# Substitutions in a minibinder against a Burkholderiales phage tail protein

The target is a phage tail protein from Burkholderiales.

Target sequence: MTKTNAKKFSLSVAPTFKAPVAIAIPGAGEAQIIFTFKHRTKDELKEFMESLKAADTEDGPNDADVLLDIASGWDLDEPFDAASLEMLTQRYMGAAQAVIGAYFGELTGARTKN

Starting binder sequence: SKSFLIFLLIIFWALMEILLENIENMDPEVLDFFEEMLDFIFEEYEKYSGNEKYLELFERAKELFKEMIENKGKDTEKYKKEAIEIYEEFLKLQ

The two are predicted to dock like this:
Amino acid sequence: MTKTNAKKFSLSVAPTFKAPVAIAIPGAGEAQIIFTFKHRTKDELKEFMESLKAADTEDGPNDADVLLDIASGWDLDEPFDAASLEMLTQRYMGAAQAVIGAYFGELTGARTKN
Amino acid sequence: SKSFLIFLLIIFWALMEILLENIENMDPEVLDFFEEMLDFIFEEYEKYSGNEKYLELFERAKELFKEMIENKGKDTEKYKKEAIEIYEEFLKLQ
């Protein structure tokens, strides 16, 4: 074994990663929010999808609940919490879709070819 | 049940948008994972929807996905137009 292996790819992954989310602004193009997302493996993504079924037996998760489940922060001045996420998703109806799309795109590597 | 189905639609469309933008350069393993996710969404929607028009729209979307893969992303604008039409029909049924 040699010391030159210090830069090789590691199987351990950071628990979070940052990614931009483009939010459509009605009549004005896009704004970008940098989210801090929680890393999930393929199996954990399947579990996430299964977890949404629990909504059929109780009050289902709203948009803010789902976003709190997949992310832990953002670069906005507002605190990252249910109230602020509710404001985001109420004011920008495509926001939940955009955030979830960015999440899947980053985790699967579909948007990043490497 | 309505919340679950709404999130299935959100995830379905997110996957389709990613596919439309990136299919020409996707690794086959990522395409396989997308197929698995779309199959899951369709199967769950079939169980909970009860709405035959939704099931027909999902079936059309699955066939579109297969055509996109078989054509290796050629004619992407054609597929984008078809995908948008399917999505708009989903929105009308809500």

All structures and outcomes described here are model predictions, and none has been measured.

## The binder's first two helices

In round 1, the combined S1K, I11L and A14V change seems to hurt predicted binding, so the starting design remains the template, the best design so far and the basis of the next round. Binder position 1 loses its backbone hydrogen bond to target D56. L11 still meets target M49 and F104, while the larger V14 presses against target I100 and G101. Crowding there is possible, but no single substitution can be blamed.

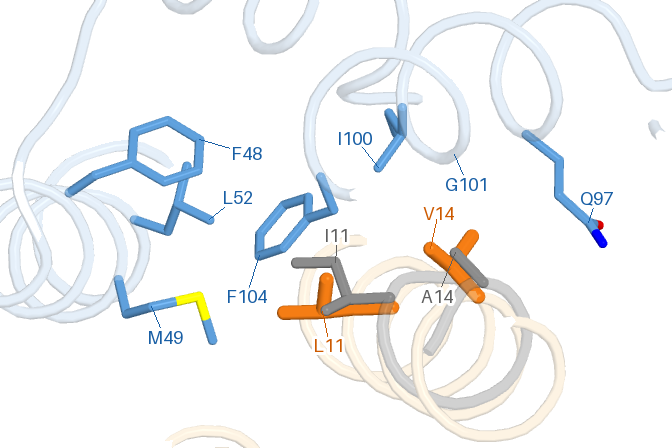
I11L and A14V near target M49, I100, G101 and F104, with old side chains in gray, new ones in orange and target residues in blue. The close-ups each come from a single predicted structure, whose polar contacts are dashed; the description keeps to bonds found in a majority of the models.

In round 2, the I11M, E36K and F40Y variant is predicted to bind less avidly than the template and is dropped. M11 adds contact with target I100, Y40 loses target E50, and K36 gives up the salt bridge to target K46. Placing a positive charge near that lysine is a plausible cost.

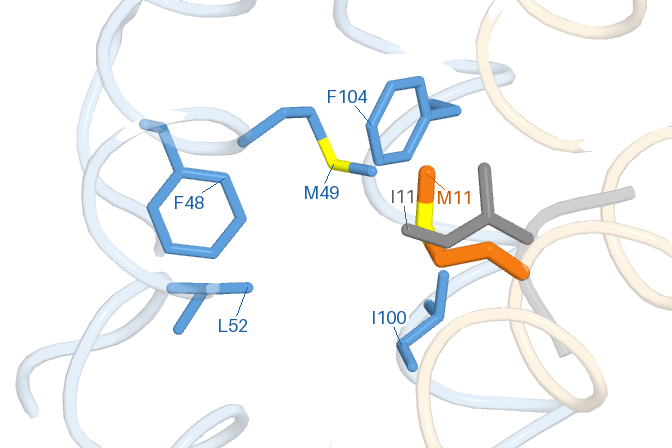
I11M near target M49, I100 and F104.

For the I10L and I18V variant of round 3, predicted affinity stays level, and the template stands. L10 reaches target A96 as well as Q97 and I100, while the shorter V18 rests on target G101 instead of F104. Both positions remain aliphatic, which may explain the tolerance.

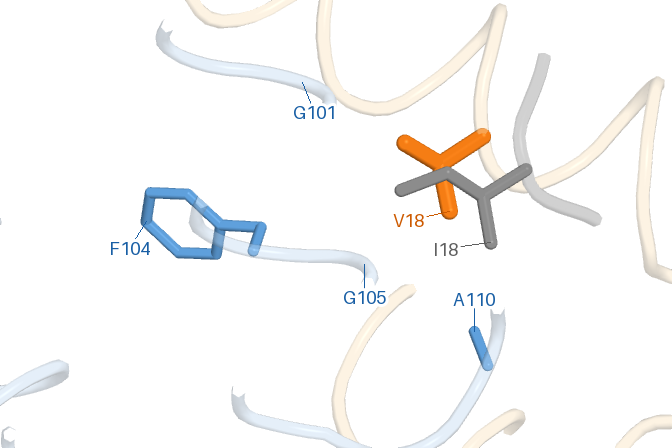
I18V near target G101 and F104.

The F40Y mutant of round 4 is expected to bind much as the template does and is not retained. Tyrosine keeps the ring against target M49 and E50 and adds a hydrogen bond to E50, although binder E44 now lies near that like charge. The result suggests that the loss in round 2 involves I11M or E36K.

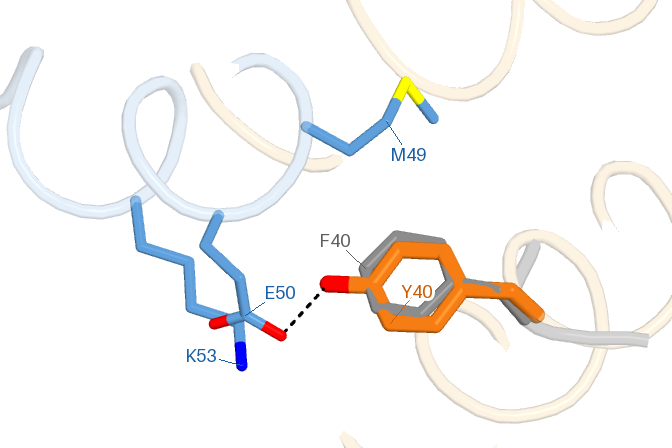
F40Y near target M49, E50 and K53.

In round 5, L15E, I18V and Y87W together are predicted to be very harmful to binding and are discarded. In the template, binder L15 and I18 lie against target F104, and Y87 grazes target Q97. The variant cannot be placed reliably on the target, so its contacts are unknown. Because I18V is tolerated in round 3, suspicion falls on the charge introduced beside the F104 ring, though W87 may contribute.

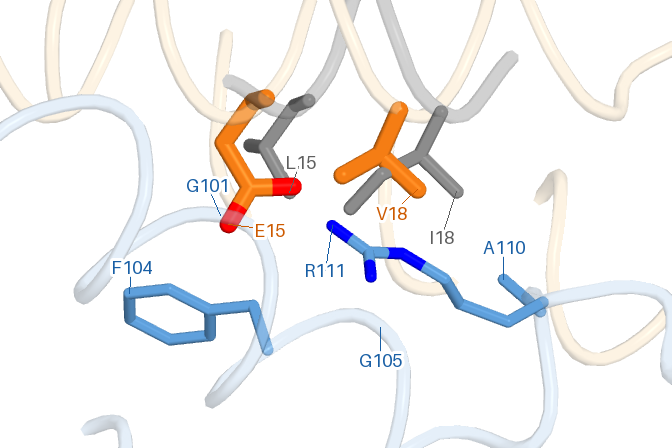
I18V and L15E near target G101, F104 and G105.

## The binder's N-terminal end

If the binder takes on F4Y, M16F and Y54K, as in round 6, its modelled engagement is preserved, and the template is unchanged. Y4 keeps the contacts with target L52, K53 and D56 and adds a backbone hydrogen bond to D56. Binder positions 16 and 54 make no lasting target contact before or after.

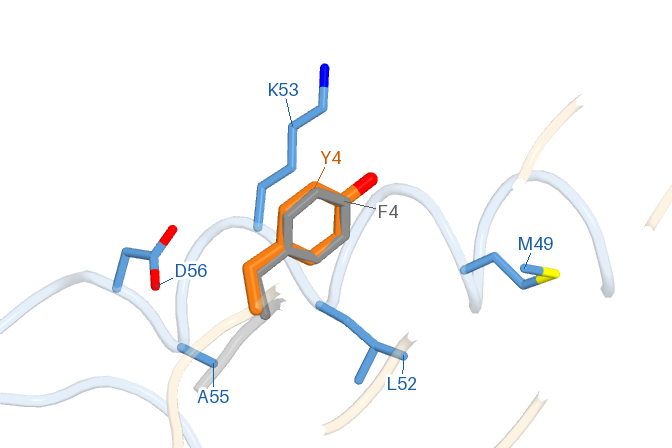
F4Y near target L52, K53 and D56.

In round 7, the S3M change seems to do nothing for predicted binding and is left out. Serine only brushes target A55, whereas methionine lies against target N62. A flexible hydrophobic chain probably gains little from a polar loop residue.

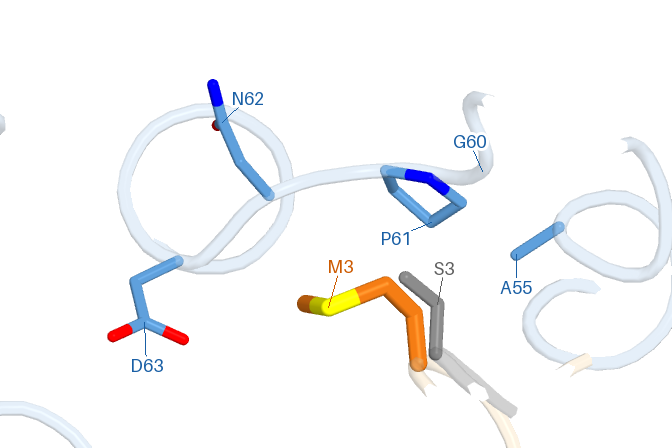
S3M near target A55 and N62.

The F7V, I10V and L15K variant of round 8 is predicted to bind far less avidly than the template and is rejected. No dependable bound arrangement emerges. In the template, binder F7 spans target L52, P61, N62, D63 and V66, I10 meets target Q97 and I100, and L15 covers target F104. Smaller side chains and a new charge probably undermine this hydrophobic face, though their effects cannot be separated.

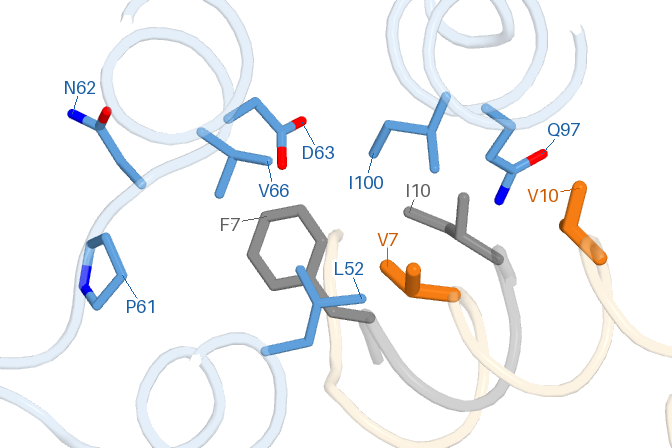
F7V and I10V near target L52, P61, V66, Q97 and I100.

## Around target M49 and K53

For the F40Y and E46K variant of round 9, predicted affinity rises, and it becomes the template. Y40 retains target M49 and E50 and hydrogen-bonds to E50, just as in round 4, where it brings no gain alone. The difference therefore points to E46K, by itself or together with Y40. Binder position 46 has no stable target contact in either form, so the contacts do not explain the gain.

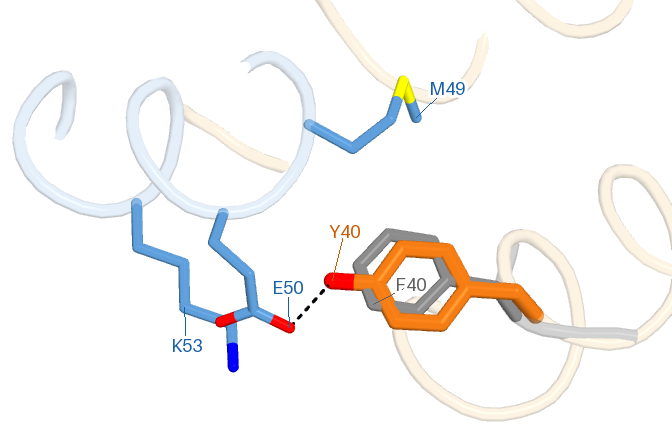
F40Y beside target M49, E50 and K53.

The F4Y mutant of round 10 is expected to bind more avidly than the template and is carried forward. Y4 keeps target L52 and K53 and now rests against target D56, where F4 makes a backbone hydrogen bond. Binder Y48 gains a hydrogen bond to target K53, I11 shifts from target F104 to I100, and Y40 loses its hydrogen bond to target E50. The benefit may come from this wider adjustment and appears to depend on context, since round 6 includes F4Y without a gain.

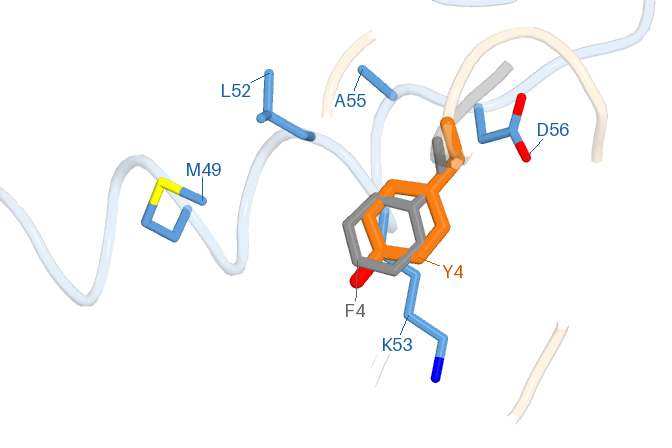
F4Y beside target L52, K53 and D56.

In round 11, the reversion Y40F is predicted to be harmful to binding, so tyrosine stays. Either ring contacts target M49. Despite some new packing elsewhere, binder Y4 loses target D56 and binder Y48 loses its hydrogen bond to target K53. In this template, the hydroxyl may help indirectly by supporting the arrangement of those tyrosines.

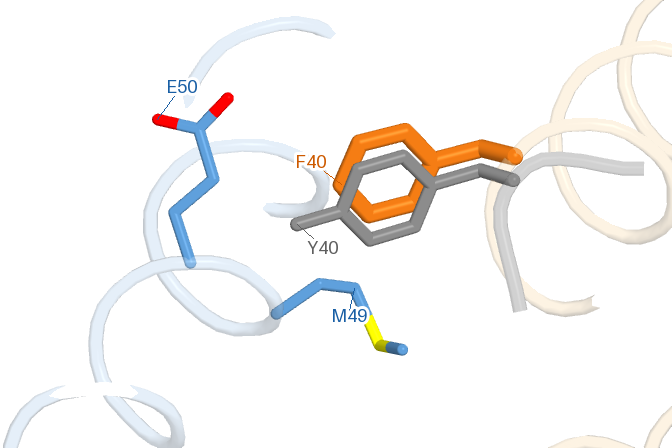
Y40F near target M49 and E50.

## The margins of the interface

If the binder takes on V30A, as in round 12, its modelled engagement is impaired, and valine is kept. V30 lightly touches target T108 and A110, whereas alanine makes no steady contact, and binder Y4 again loses target D56. So light a contact hardly explains the result, and valine may also support the binder's own packing.

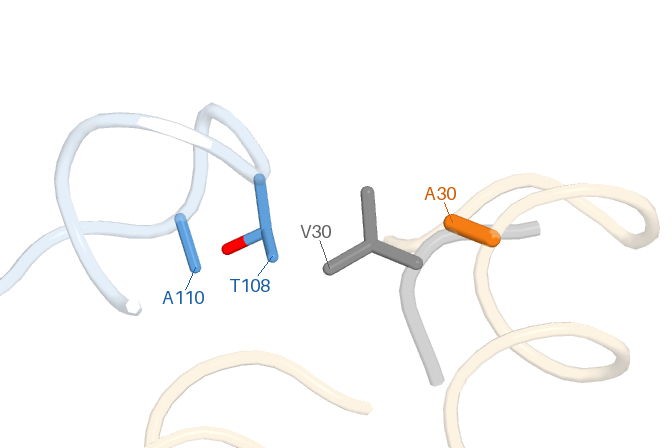
V30A near target T108 and A110.

In round 13, the E29D change seems to leave predicted binding unaltered and is not adopted. D29 forms a salt bridge with target K42, which E29 makes in the starting design but not in this template. The ion pair may be worth little because water competes for both charges.

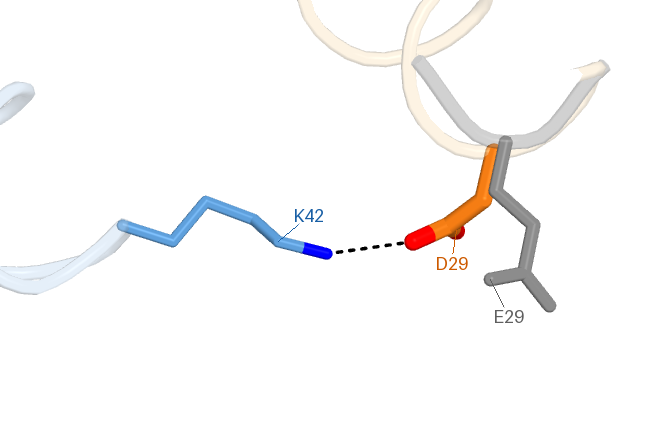
E29D near target K42.

The S3R and Y40F variant of round 14 is predicted to bind less avidly than the template and is set aside. R3 keeps target P61 but loses G60, F40 meets target E50 as well as M49, and binder Y4 parts from target D56. Given round 11, Y40F could account for the decline.

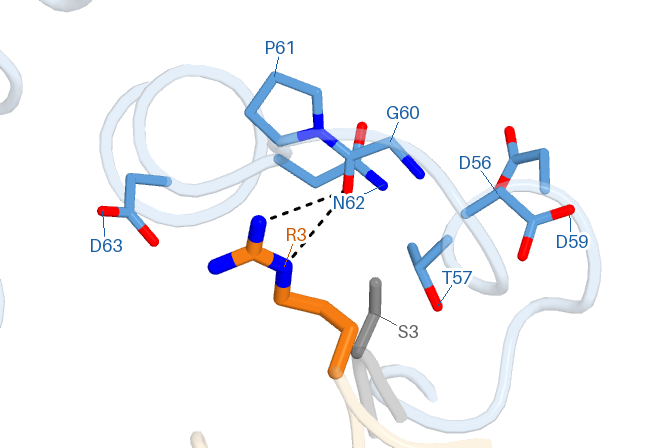
S3R near target G60 and P61.

## Along the target's F104 helix and the nearby loops

For the I18T variant of round 15, predicted affinity falls, so isoleucine remains. I18 sits against target G101 and F104, whereas threonine loses F104 and only skims target G101, G105 and A110. Glycines leave the helix surface open, and a smaller, polar side chain probably covers it less well. A new contact between binder M26 and target A110 does not make up the loss.

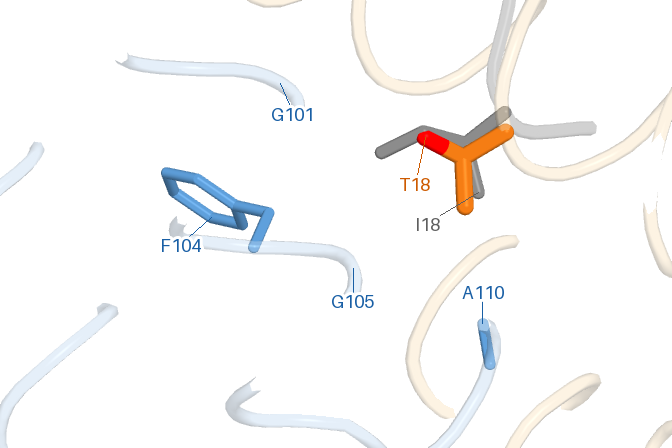
I18T near target G101, F104, G105 and A110.

The F7W, N22T and Y40K mutant of round 16 is expected to bind more avidly than the template and replaces it. W7 keeps target P61, D63 and V66, gives up N62, and extends to A96 and I100. T22 stays on target A110 and R111 but loses a hydrogen bond to the backbone of target T112. K40 leaves target M49 and only grazes target K46. Salt bridges also appear from binder K2 to target D63 and from binder E21 to target R111. The larger indole, bridging loop and helix, is a plausible source of the gain, but no variant isolates it.

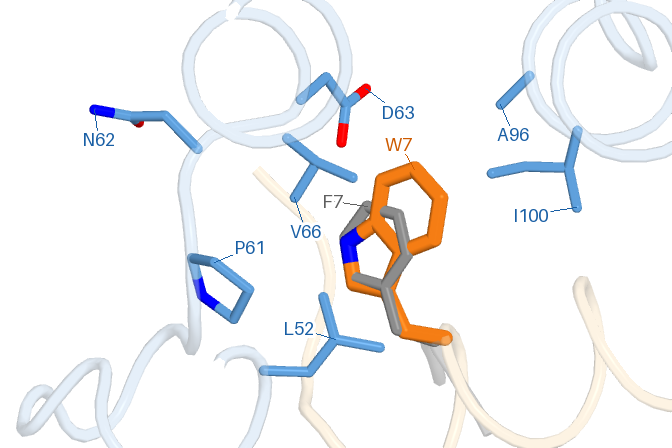
F7W near target P61, D63, V66, A96 and I100.

In round 17, S3R and Y87Q are predicted to be inconsequential for binding, and neither is kept. R3 lies along target G60, P61 and N62 and hydrogen-bonds to the P61 backbone, where serine makes only glancing loop contacts. However, binder K2 loses its salt bridge to target D63, so gains and losses may cancel. Q87 gives up a marginal contact with target Q97.

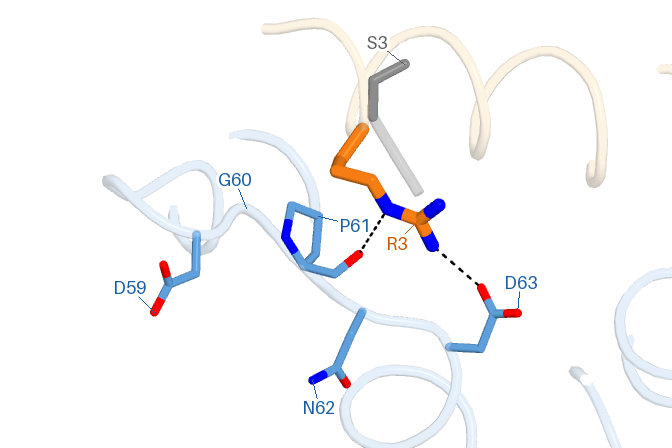
S3R near target G60, P61, N62 and D63.

If the binder takes on I10L and E85K, as in round 18, its modelled engagement is preserved, and the template stands. Leucine meets target A96 and Q97 as isoleucine does, and binder position 85 has no persistent target contact. Together with round 3, this suggests that either isomer suits position 10.

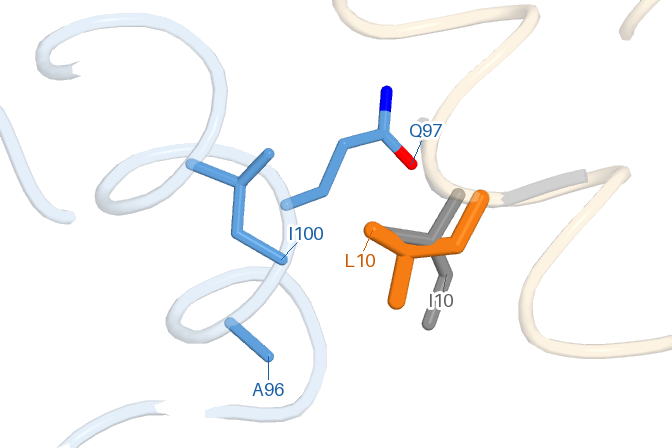
I10L near target A96, Q97 and I100.

In round 19, the L15Y and V30F change seems to hurt predicted binding severely and is discarded. Y15 still contacts target F104, and F30 lies against target T108, G109 and A110, a stretch that valine hardly reaches. Further along the interface, binder W7 and I10 both lose target A96. The bulkier rings may shift helix 1 from its seat, though either substitution could be responsible.

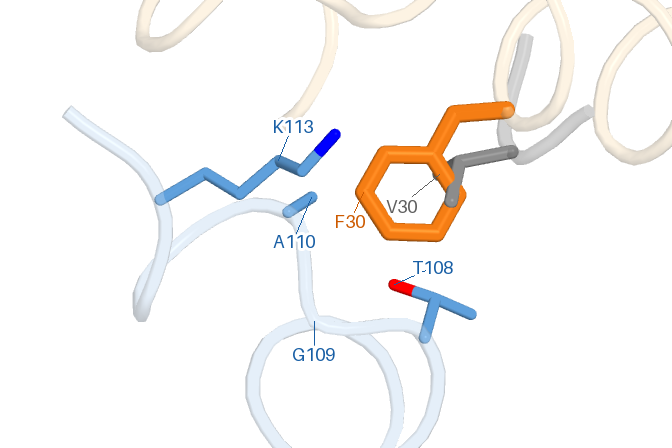
V30F near target T108, G109 and A110.

## The interface as a whole

The best design is the template from round 16, which carries F4Y, F7W, N22T, F40K and E46K relative to the start. It is predicted to bind far better than the starting design, and its interface is modelled with confidence.

Final binder sequence: SKSYLIWLLIIFWALMEILLETIENMDPEVLDFFEEMLDKIFEEYKKYSGNEKYLELFERAKELFKEMIENKGKDTEKYKKEAIEIYEEFLKLQ

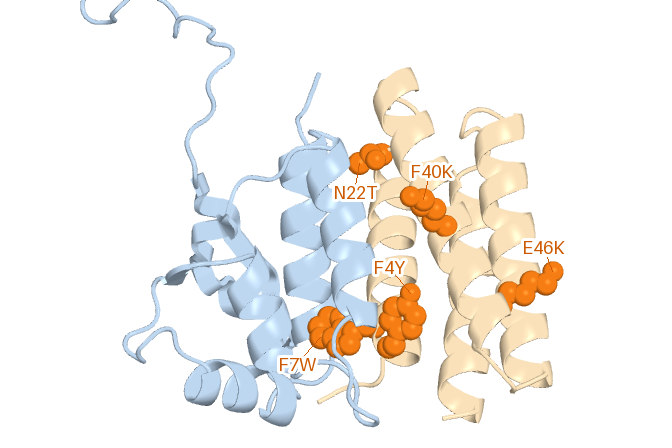
The final complex, with the target in pale blue, the binder in pale orange and side chains that differ from the start as orange spheres.

The predictions favor a continuous hydrophobic face on binder helix 1. It begins with tyrosine at position 4, against target L52 and K53, and a large aromatic at position 7, where tryptophan reaches from target P61 to I100. Aliphatic residues follow: isoleucine or leucine at position 10, then I11, A14, L15 and I18, which together cover target M49 and the helix from A96 to F104. On helix 2, binder F33, F34, M37 and I41 extend the hydrophobic surface, although none is varied.

Polar contacts border this face, pairing binder K2 with target D63, binder E21 with target R111, binder E36 with target K46, and binder Y48 with target K53. Extra contacts from binder positions 3 and 29 bring no predicted gain. Position 40 depends on context: tyrosine matches or outperforms phenylalanine, yet the best design has lysine there.

The predictions disfavor threonine at binder position 18 and alanine at position 30. Less certainly, because these come with other substitutions, they disfavor reversing the charge of E36, shrinking position 7, replacing I11, and enlarging position 14 or 30. Every severe predicted loss includes a charged or aromatic replacement of binder L15, so leucine is the safest choice opposite target F104.